The surface this binder covers is a stretch of β-strands and adjoining loops on a DUF2807 domain-containing protein from a Chitinophagaceae bacterium. It offers acidic side chains, exposed hydrophobic ones, and many small serines and alanines.

The target reads: MYKLILGLALVFGFVSCEKEKRDCPSSTEKTFVNTGFSRISAGETFKLTVKQGATFSIKAAGCSNDLNDLVVSEQNGVLSIRYNRHESGRYRVDFDITLPALSSIALDGAATANLTGFSQQNINLKTVLNGSSKCTVNDLPALLSAELSGTSALTVAGTASDLIAHLSGAANLHAYGARFTDADVYTSGTAKAQVQVQTSLAALASGDSRIYYKGAPTSVNIEQSGTAKVIHE

The starting design, a helical minibinder of 85 residues, reads: DDDDDDDDDDEELFYLLRRKYRPEARAFFFRFYRSLSESERERLLRSSPFFTLMFLFYYLLANDGDEDDALAELRRRFRARFFFA

Predicted structure:
């Protein structure tokens, strides 16, 4: 009992020694002129707002010393966003990105993204989320693929033709805001998927994972392994 | 580079093949999954190259391969991947 009390006192002492933020000399904007990309890769704690538009635009807002450490590069159609070095105490940098079509977004760390305007594109949207990253797709294009791991989360809304989703770790797919004609959903670990399907569902769940589905599909193929469950709601 | 162009072409081909062969490919993939041990099933569904394996599966099937031959080849490639260091 007294060891727990002493441990709590030490923990409170260390917790009250807050993580020290860097100085924020000024809050400003920086523009990057990269073009010709349809794929985005980002990590750290960046917050991305990504919109469909006819011309490329990349703007970052944050503390000037954090902005000065940004490395924004395009190679082989992939826009990569990172810092040039590890540093503690950074403030969040918010990106505003416009591009004509988005074929993939890959997030790791604690990065977040919000995607809007790609509902009319004819290409697949691939979302690859690792770490504790989060992505929201406000208006789905016809084809969505998702690969989620770690404690990542994808939230989607709209009407789409095709979903193929692969979830592992403790990842979450929140897709009750969307309607899919056809869906293939594969889960493992403790991952959870929530989907709404109109015509056909193929669902494979293993480990202790969960697949929840809404709708009245006329074709349903289910396989459960371990303690996993596929549940019609 | 050619590798990047090939990857984009393979991705587009994957979704074309998926659209054309969904019922057959689902049935065949369920047969493949059922042929695996419990630990192999978990490793397959945990595997980061999952979409690569799915593309290979649809590609082999679409090239008019014997279903049993395609199943054996997919199983061979999947198990070979688990023995990589």
């Amino acid at each position: 009992m007294y060891k727990l009390i002493l441990g709590l006192a030490l923990v409170f002492g260390f917790v009250s020694c807050e993580k020290e933020k860097r100085d924020c000399p000024s809050s400003t904007e920086k523009t990057f002129v990269n073009t010709g990309f349809s794929r985005i890769s980002a990590g750290e704690t960046f917050k991305l707002t990504v919109k469909q538009g006819a011309t490329f635009s990349i703007k970052a807002a944050g503390c000037s010393n954090d902005l000065n450490d940004l490395v924004v590069s395009e190679q082989n159609g992939v826009l990569s966003i990172r810092y040039n070095r590890h540093e503690s105490g950074r403030y969040r940098v918010d990106f505003d990105i416009t591009l004509p079509a988005l074929s993939s977004i890959a997030l790791d760390g604690a990065a977040t993204a919000n995607l809007t305007g790609f509902s009319q594109q004819n290409i697949n949207l691939k979302t690859v989320l690792n770490g504790s990253s989060k992505c929201t797709v406000n208006d789905l294009p016809a084809l969505l693929s998702a690969e989620l791991s770690g404690t990542s989360a994808l939230t989607v809304a709209g009407t789409a033709s095709d979903l193929i989703a692969h979830l592992s770790g403790a990842a979450n797919l929140h897709a009750y805001g969307a309607r899919f004609t056809d869906a293939d959903v594969y889960t493992s670990g403790t991952a959870k998927a929530q989907v709404q399907v109109q015509t056909s569902l193929a669902a494979l769940a293993s480990g202790d994972s969960r697949i929840y589905y809404k709708g009245a599909p006329t074709s349903v193929n289910i396989e459960q392994s371990g303690t996993a469950k596929v549940i019609h709601e | 580079d050619d590798d990047d162009d090939d990857d984009d072409d393979d991705e587009e081909l994957f979704y074309l093949l998926r659209r054309k062969y969904r019922p057959e490919a689902r049935a065949f993939f369920f047969r493949f999954y059922r042929s695996l041990s419990e630990s192999e099933r978990e490793r397959l569904l945990r595997s980061s190259p999952f979409f690569t394996l799915m593309f290979l599966f649809y590609y082999l099937l679409a090239n008019d391969g014997d279903e049993d031959d395609a199943l054996a080849e997919l199983r061979r490639r999947f198990r070979a991947r688990f023995f990589f260091a």

Plausible as they may seem, all structures and binding effects here are computed predictions, not measurements. Every change is made in the binder, and each mutant is compared with the reference, the best design so far.

Can a mutant with glycine in place of Arg22 and histidine in place of Leu44 out-bind the starting design? No, it is predicted to fall far short. Arg22, on the first helix, forms salt bridges with target Asp162 and Asp182, while Leu44 only grazes target His166. The mutant has no reliable bound structure. Losing the bridges and putting flexible glycine in a helix are likely causes, though neither change is tested alone.

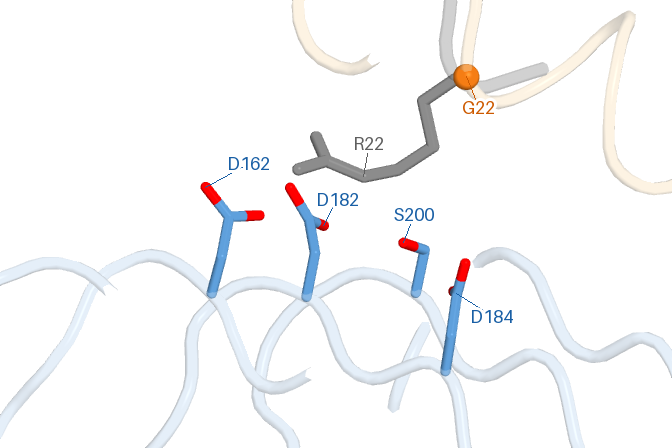
Glycine in place of Arg22 near target Asp162 and Asp182, with the old side chain gray, the new residue orange and the target's residues blue. Throughout, dashed lines are the polar contacts of just the one model drawn; the text counts only contacts that most of the models share.

Would histidine in place of Arg22 and leucine in place of Phe30 be a gain or a loss? A large predicted loss, with no convincing placement on the target. Histidine is short and mostly uncharged, so it probably cannot replace arginine's salt bridges. Leucine also offers less surface than Phe30, which lies across target Ala202, Leu204 and Asn221 through Glu223.

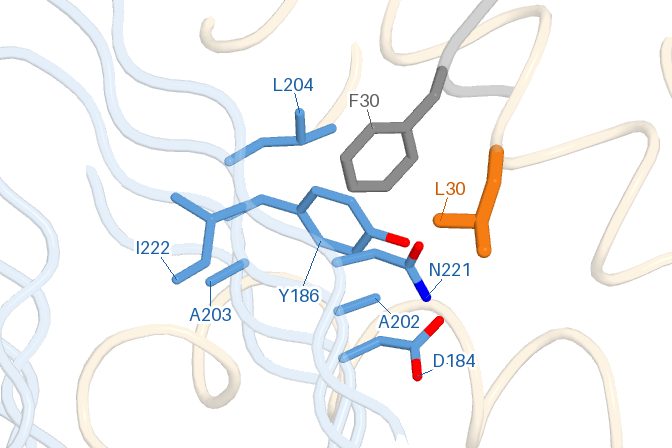
Leucine in place of Phe30, overlaid on the reference pose near target Ala202, Leu204 and Asn221.

Does binding rise with tyrosine in place of Phe29 and leucine in place of Phe30? No, predicted binding stays about flat. Tyr29 keeps the contacts with target Tyr186 and Leu204, while Leu30 retains only target Leu204 and Asn221. Since Leu30 is tolerated here, losing Arg22 looks like the main trouble in the previous mutant. The starting design remains the reference.

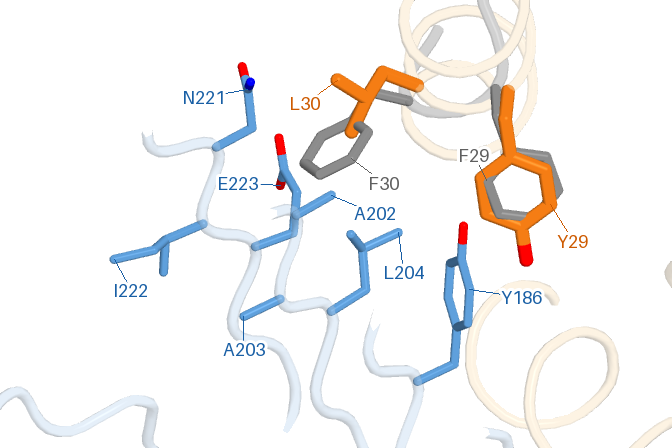
Tyrosine in place of Phe29 and leucine in place of Phe30, beside target Tyr186, Leu204 and Asn221.

Is the binder worse with leucine in place of Phe29 and serine in place of Arg46? No, it is predicted to bind better, and it becomes the reference. Leu29 still rests against target Tyr186 and Leu204, so a ring seems unnecessary here, and position 46 stays peripheral. Binder Leu45 now reaches target Leu204, suggesting a closer fit that either change could allow.

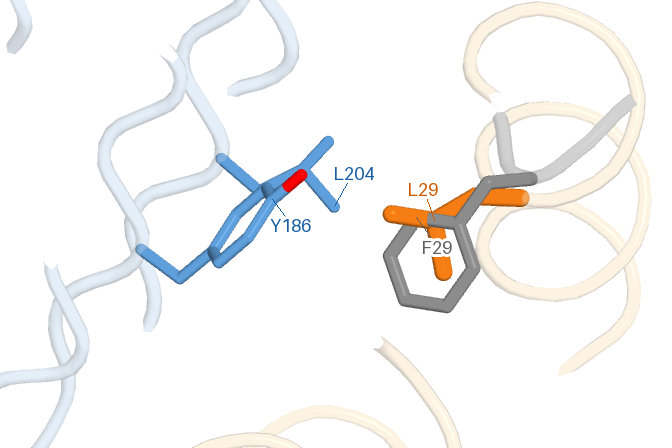
Leucine in place of Phe29, beside target Tyr186 and Leu204.

Do serine in place of Arg26 and glutamine in place of Glu42 compromise recognition of the target? Yes, severely, in a prediction that finds no dependable complex. Arg26 forms a salt bridge with target Asp184 and hydrogen bonds with target Ser200 and the Ala183 backbone. Glu42, on the second helix, hydrogen-bonds to target Ser206 and the backbone of Gly189 and Gly207. Serine probably lacks the reach for the first network, and neutral glutamine may hold the second less well.

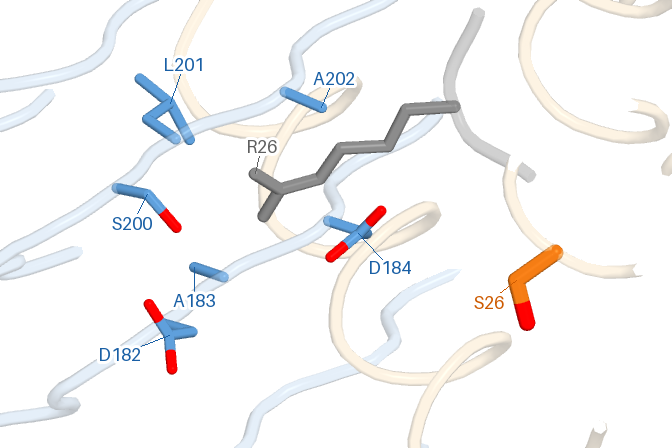
Serine in place of Arg26, overlaid on the reference pose near target Ala183, Asp184 and Ser200.

Do histidine in place of Arg19 and arginine in place of Glu42 favor binding or disfavor it? They are predicted to disfavor it strongly. His19 makes a hydrogen bond to target Asp162 where Arg19 has a salt bridge. Arg42 loses glutamate's hydrogen bonds and merely brushes target Ser206 and Gly207. Those loops appear to want an acceptor, and arginine's side chain is a donor.

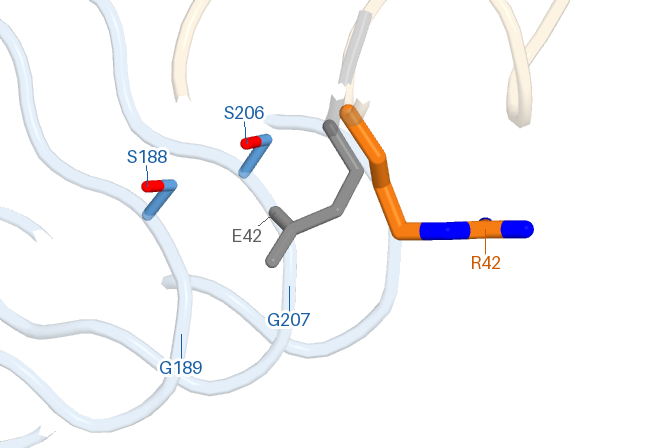
Arginine in place of Glu42, near target Gly189, Ser206 and Gly207.

Can histidine in place of Arg18, glutamate in place of Arg19, proline in place of Arg26 and lysine in place of Ser46 beat the reference? No, predicted binding falls far short, and the binder's placement is uncertain. The replaced arginines all pair with target Asp162 or Asp184. Glutamate may be repelled there and proline may disrupt the helix, but the blame cannot be apportioned.

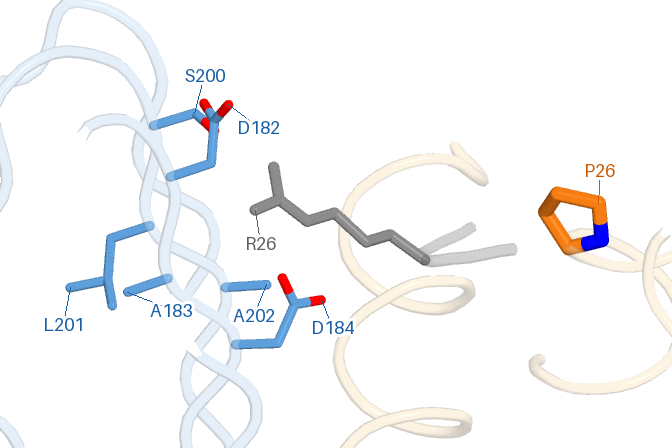
Proline in place of Arg26, overlaid on the reference pose near target Asp184 and Ser200.

Would methionine in place of Asp4, glutamate in place of Asp8, alanine in place of Arg22 and lysine in place of Arg34 bring a gain or a loss? A heavy computed loss, without a trustworthy bound structure. In the reference, Asp4 has no lasting contact, while Asp8, Arg22 and Arg34 pair with target Arg39, Asp162 and Glu223, respectively. Of those paired positions, only 22 loses its charge, making it the leading suspect.

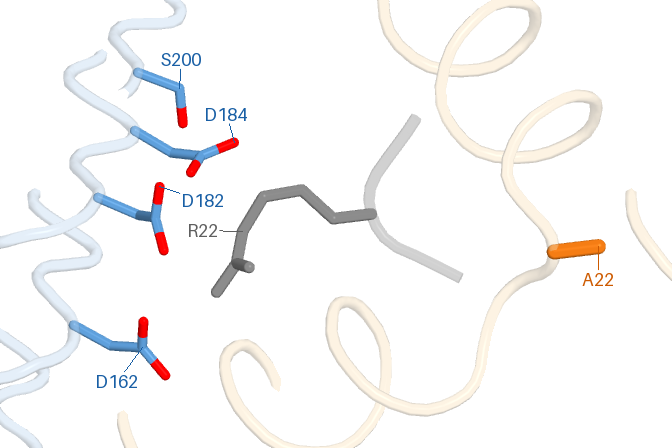
Alanine in place of Arg22, overlaid on the reference pose near target Asp162 and Asp182.

Does binding rise with serine in place of Glu11 and leucine in place of Arg41? No, it is predicted to fall steeply, and no clear docking emerges. Glu11 forms a salt bridge with target Lys126, whereas Arg41 only skims target Ser206 and Ser225. The lost bridge may matter, but these contacts do not fully explain so large a drop.

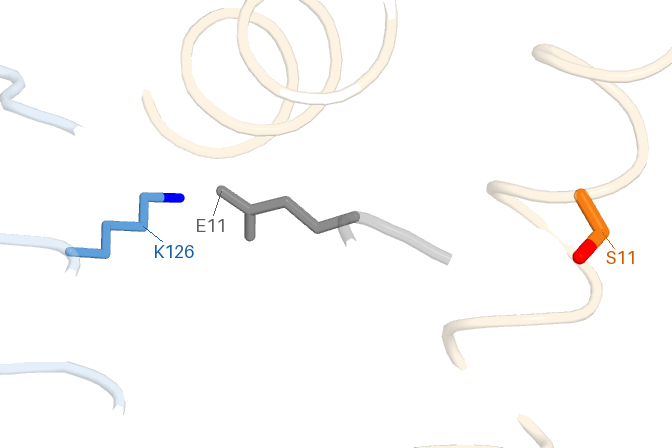
Serine in place of Glu11, overlaid on the reference pose near target Lys126.

Is the binder worse with phenylalanine in place of Tyr33 and lysine in place of Pro49? No, its modelled binding is better, and both changes are kept. Phe33 gives up a hydrogen bond to target Ser225 but lies against that residue, Leu204 and Glu223, so the hydroxyl seems dispensable. Lys49, in a loop, loses proline's contacts with target Glu147 and His166, while binder Met54 gains one with target Tyr186. The benefit may come from this resettling.

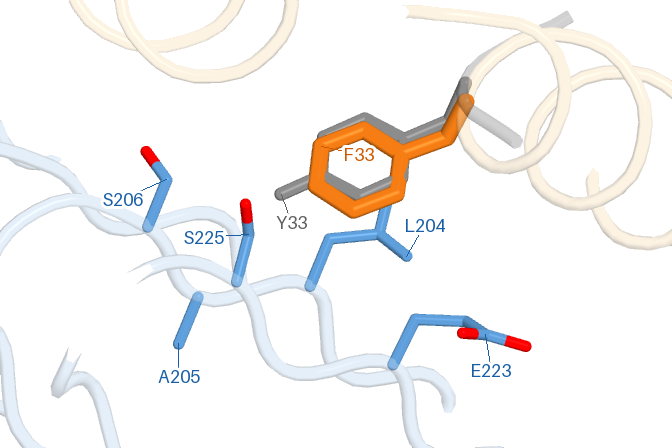
Phenylalanine in place of Tyr33, beside target Leu204, Glu223 and Ser225.

Do histidine in place of Arg22, tryptophan in place of Arg26, glutamine in place of Glu42 and arginine in place of Leu45 compromise recognition? Yes, predicted recognition suffers badly, leaving no credible complex. Both arginines' salt bridges to the target's aspartates go, as does the charge on Glu42. Arg45 also brings a charge where leucine nestles against target Leu204 and Ala205. Any of these could be costly.

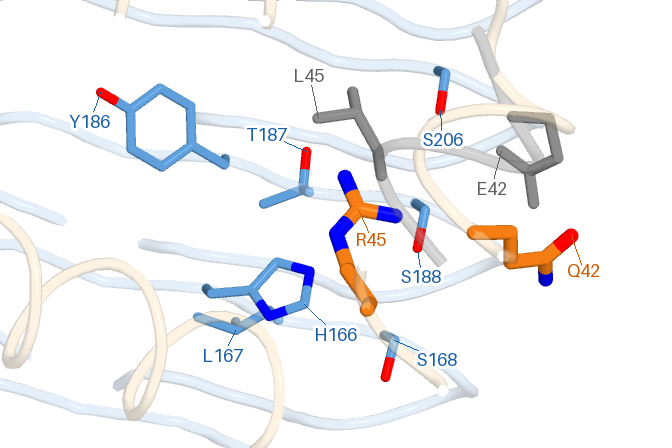
Arginine in place of Leu45 and glutamine in place of Glu42, overlaid on the reference pose near target His166, Ser188 and Ser206.

Do glycine in place of Glu11 and glutamate in place of Arg26 favor binding or disfavor it? They greatly disfavor it in the prediction, which cannot place the binder securely. Glycine removes the salt bridge to target Lys126, and Glu26 would face target Asp184 with a like charge, probably turning attraction into repulsion.

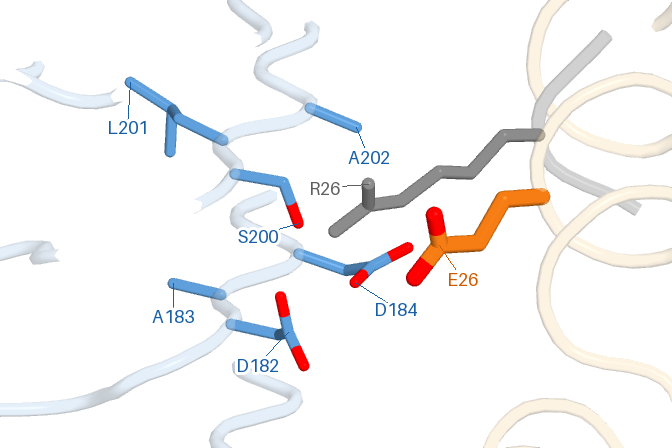
Glutamate in place of Arg26, overlaid on the reference pose near target Asp182 and Asp184.

Can a mutant with tyrosine in place of Arg18 and leucine in place of Met54 out-bind the reference? Yes, it is predicted to, and it takes over as reference. Arg18 pairs with target Asp162 and touches target Ile164. Tyr18 instead spreads over target Leu143, Asp162, Ile164 and Asp184, hydrogen-bonding to the last. A ring with a polar tip plausibly suits this mixed patch. Leu54, on the third helix, keeps contact with target Tyr186 but not Ile164, and may share the credit.

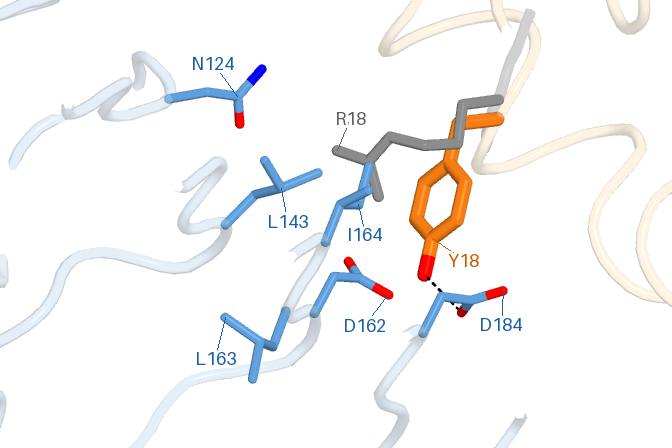
Tyrosine in place of Arg18, beside target Leu143, Asp162, Ile164 and Asp184.

Would glutamate in place of Asp8 and phenylalanine in place of Glu11 be a gain or a loss? A predicted loss. Glu8 preserves the salt bridge to target Arg39, but Phe11 forfeits the one to target Lys126 and finds no stable partner. Position 11 is therefore the likelier cause.

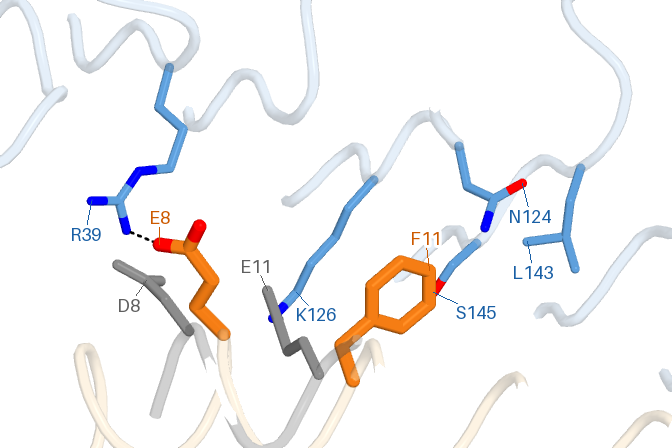
Glutamate in place of Asp8 and phenylalanine in place of Glu11, near target Arg39 and Lys126.

Does binding rise with serine in place of Asp2 and valine in place of Tyr15? No, computed binding falls. Position 2 hardly meets the target either way. Tyr15 covers target Asn124, Leu143 and Ser145, of which valine reaches only Leu143, and binder Tyr18 also loses some packing. The larger side chain seems to fill this area better.

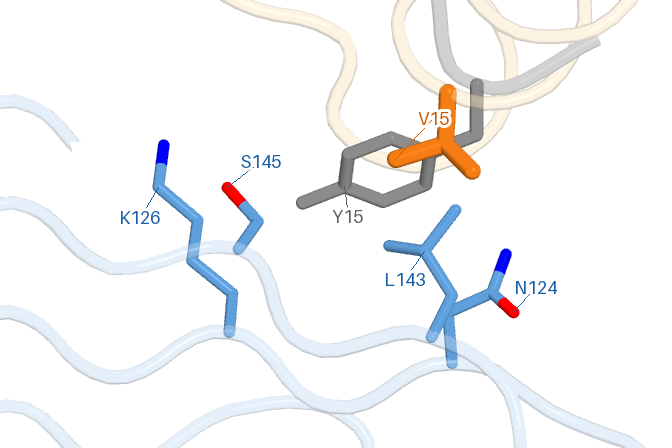
Valine in place of Tyr15, near target Asn124, Leu143 and Ser145.

Is the binder worse with glutamate in place of each of Asp5, Asp8 and Ala85, and isoleucine in place of Phe28? No, it is expected to bind better, and all four changes enter the reference. Position 5 loses contact with target Asn76, and position 8 trades its salt bridge with target Arg39 for a hydrogen bond to target Ser38. Positions 28 and 85 have no regular target partner before or after. The contacts do not explain this gain.

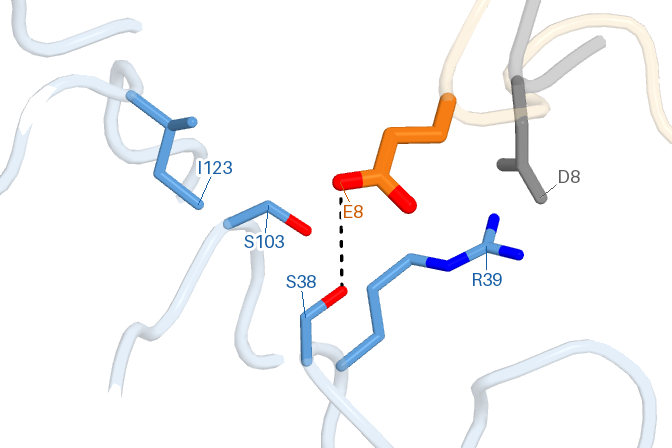
Glutamate in place of Asp8, near target Ser38 and Arg39.

Do methionine in place of Glu8, glutamate in place of Tyr18, leucine in place of Glu38 and alanine in place of Ser46 compromise recognition? Yes, modelled recognition is far poorer, with no well-defined complex. The changes remove side chains that hydrogen-bond to target Ser38, Asp184 and the Gly226 backbone. Glu18 would also put a negative charge near target Asp162 and Asp184, which probably adds to the damage.

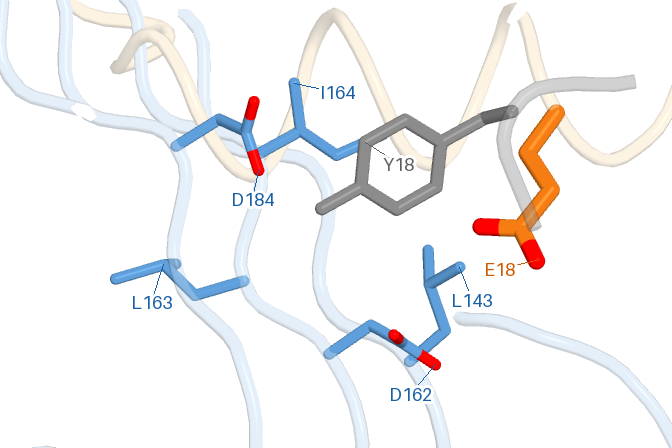
Glutamate in place of Tyr18, overlaid on the reference pose near target Asp162, Ile164 and Asp184.

Do phenylalanine in place of Tyr18 and alanine in place of Leu54 favor binding or disfavor it? They are predicted to disfavor it sharply. Phe18 still touches target Ile164 and Asp184, but loses the hydrogen bond and the contacts with target Leu143 and Asp162. Ala54 no longer holds against target Tyr186. The missing hydroxyl, the missing bulk or both could be responsible.

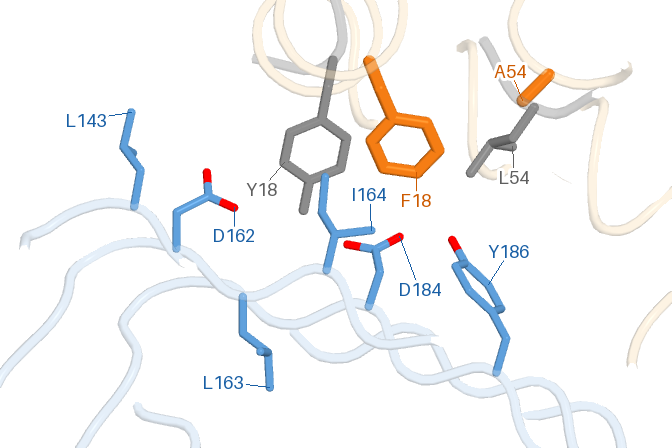
Phenylalanine in place of Tyr18 and alanine in place of Leu54, near target Ile164, Asp184 and Tyr186.

The best design overall, predicted to bind far better than the start, carries Glu5, Glu8, Tyr18, Ile28, Leu29, Phe33, Ser46, Lys49, Leu54 and Glu85.

It reads: DDDDEDDEDDEELFYLLYRKYRPEARAILFRFFRSLSESERERLLSSSKFFTLLFLFYYLLANDGDEDDALAELRRRFRARFFFE

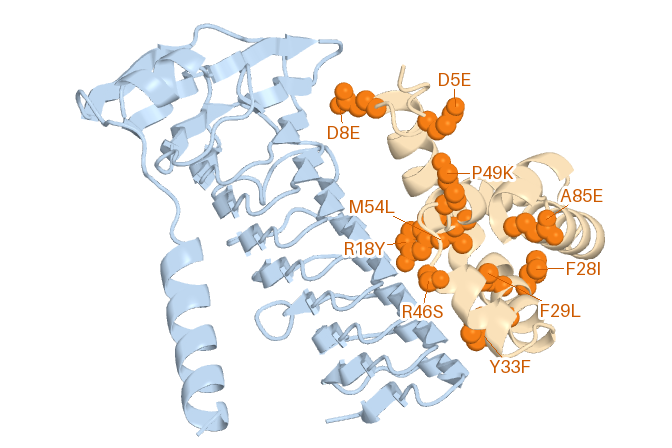
The final complex, with the target pale blue, the binder pale orange and side chains that differ from the start as orange spheres.

What, then, does this target want? The predictions favor binder arginines at 19, 22 and 26 facing target Asp162, Asp182 and Asp184, glutamate at 11 for target Lys126, and glutamate at 42 to accept hydrogen bonds from the target's loops. They favor tyrosines at 15 and 18 over mixed polar and hydrophobic surface, and nonpolar side chains at 29, 30, 33, 45 and 54 around target Tyr186 and Leu204, where leucine often suffices. Because the changes come in groups, these preferences are inferences. The predictions argue against removing or reversing the paired charges at 11, 19, 22, 26 and 42, shrinking the side chains at 15 and 54, and putting glycine or proline into the first helix.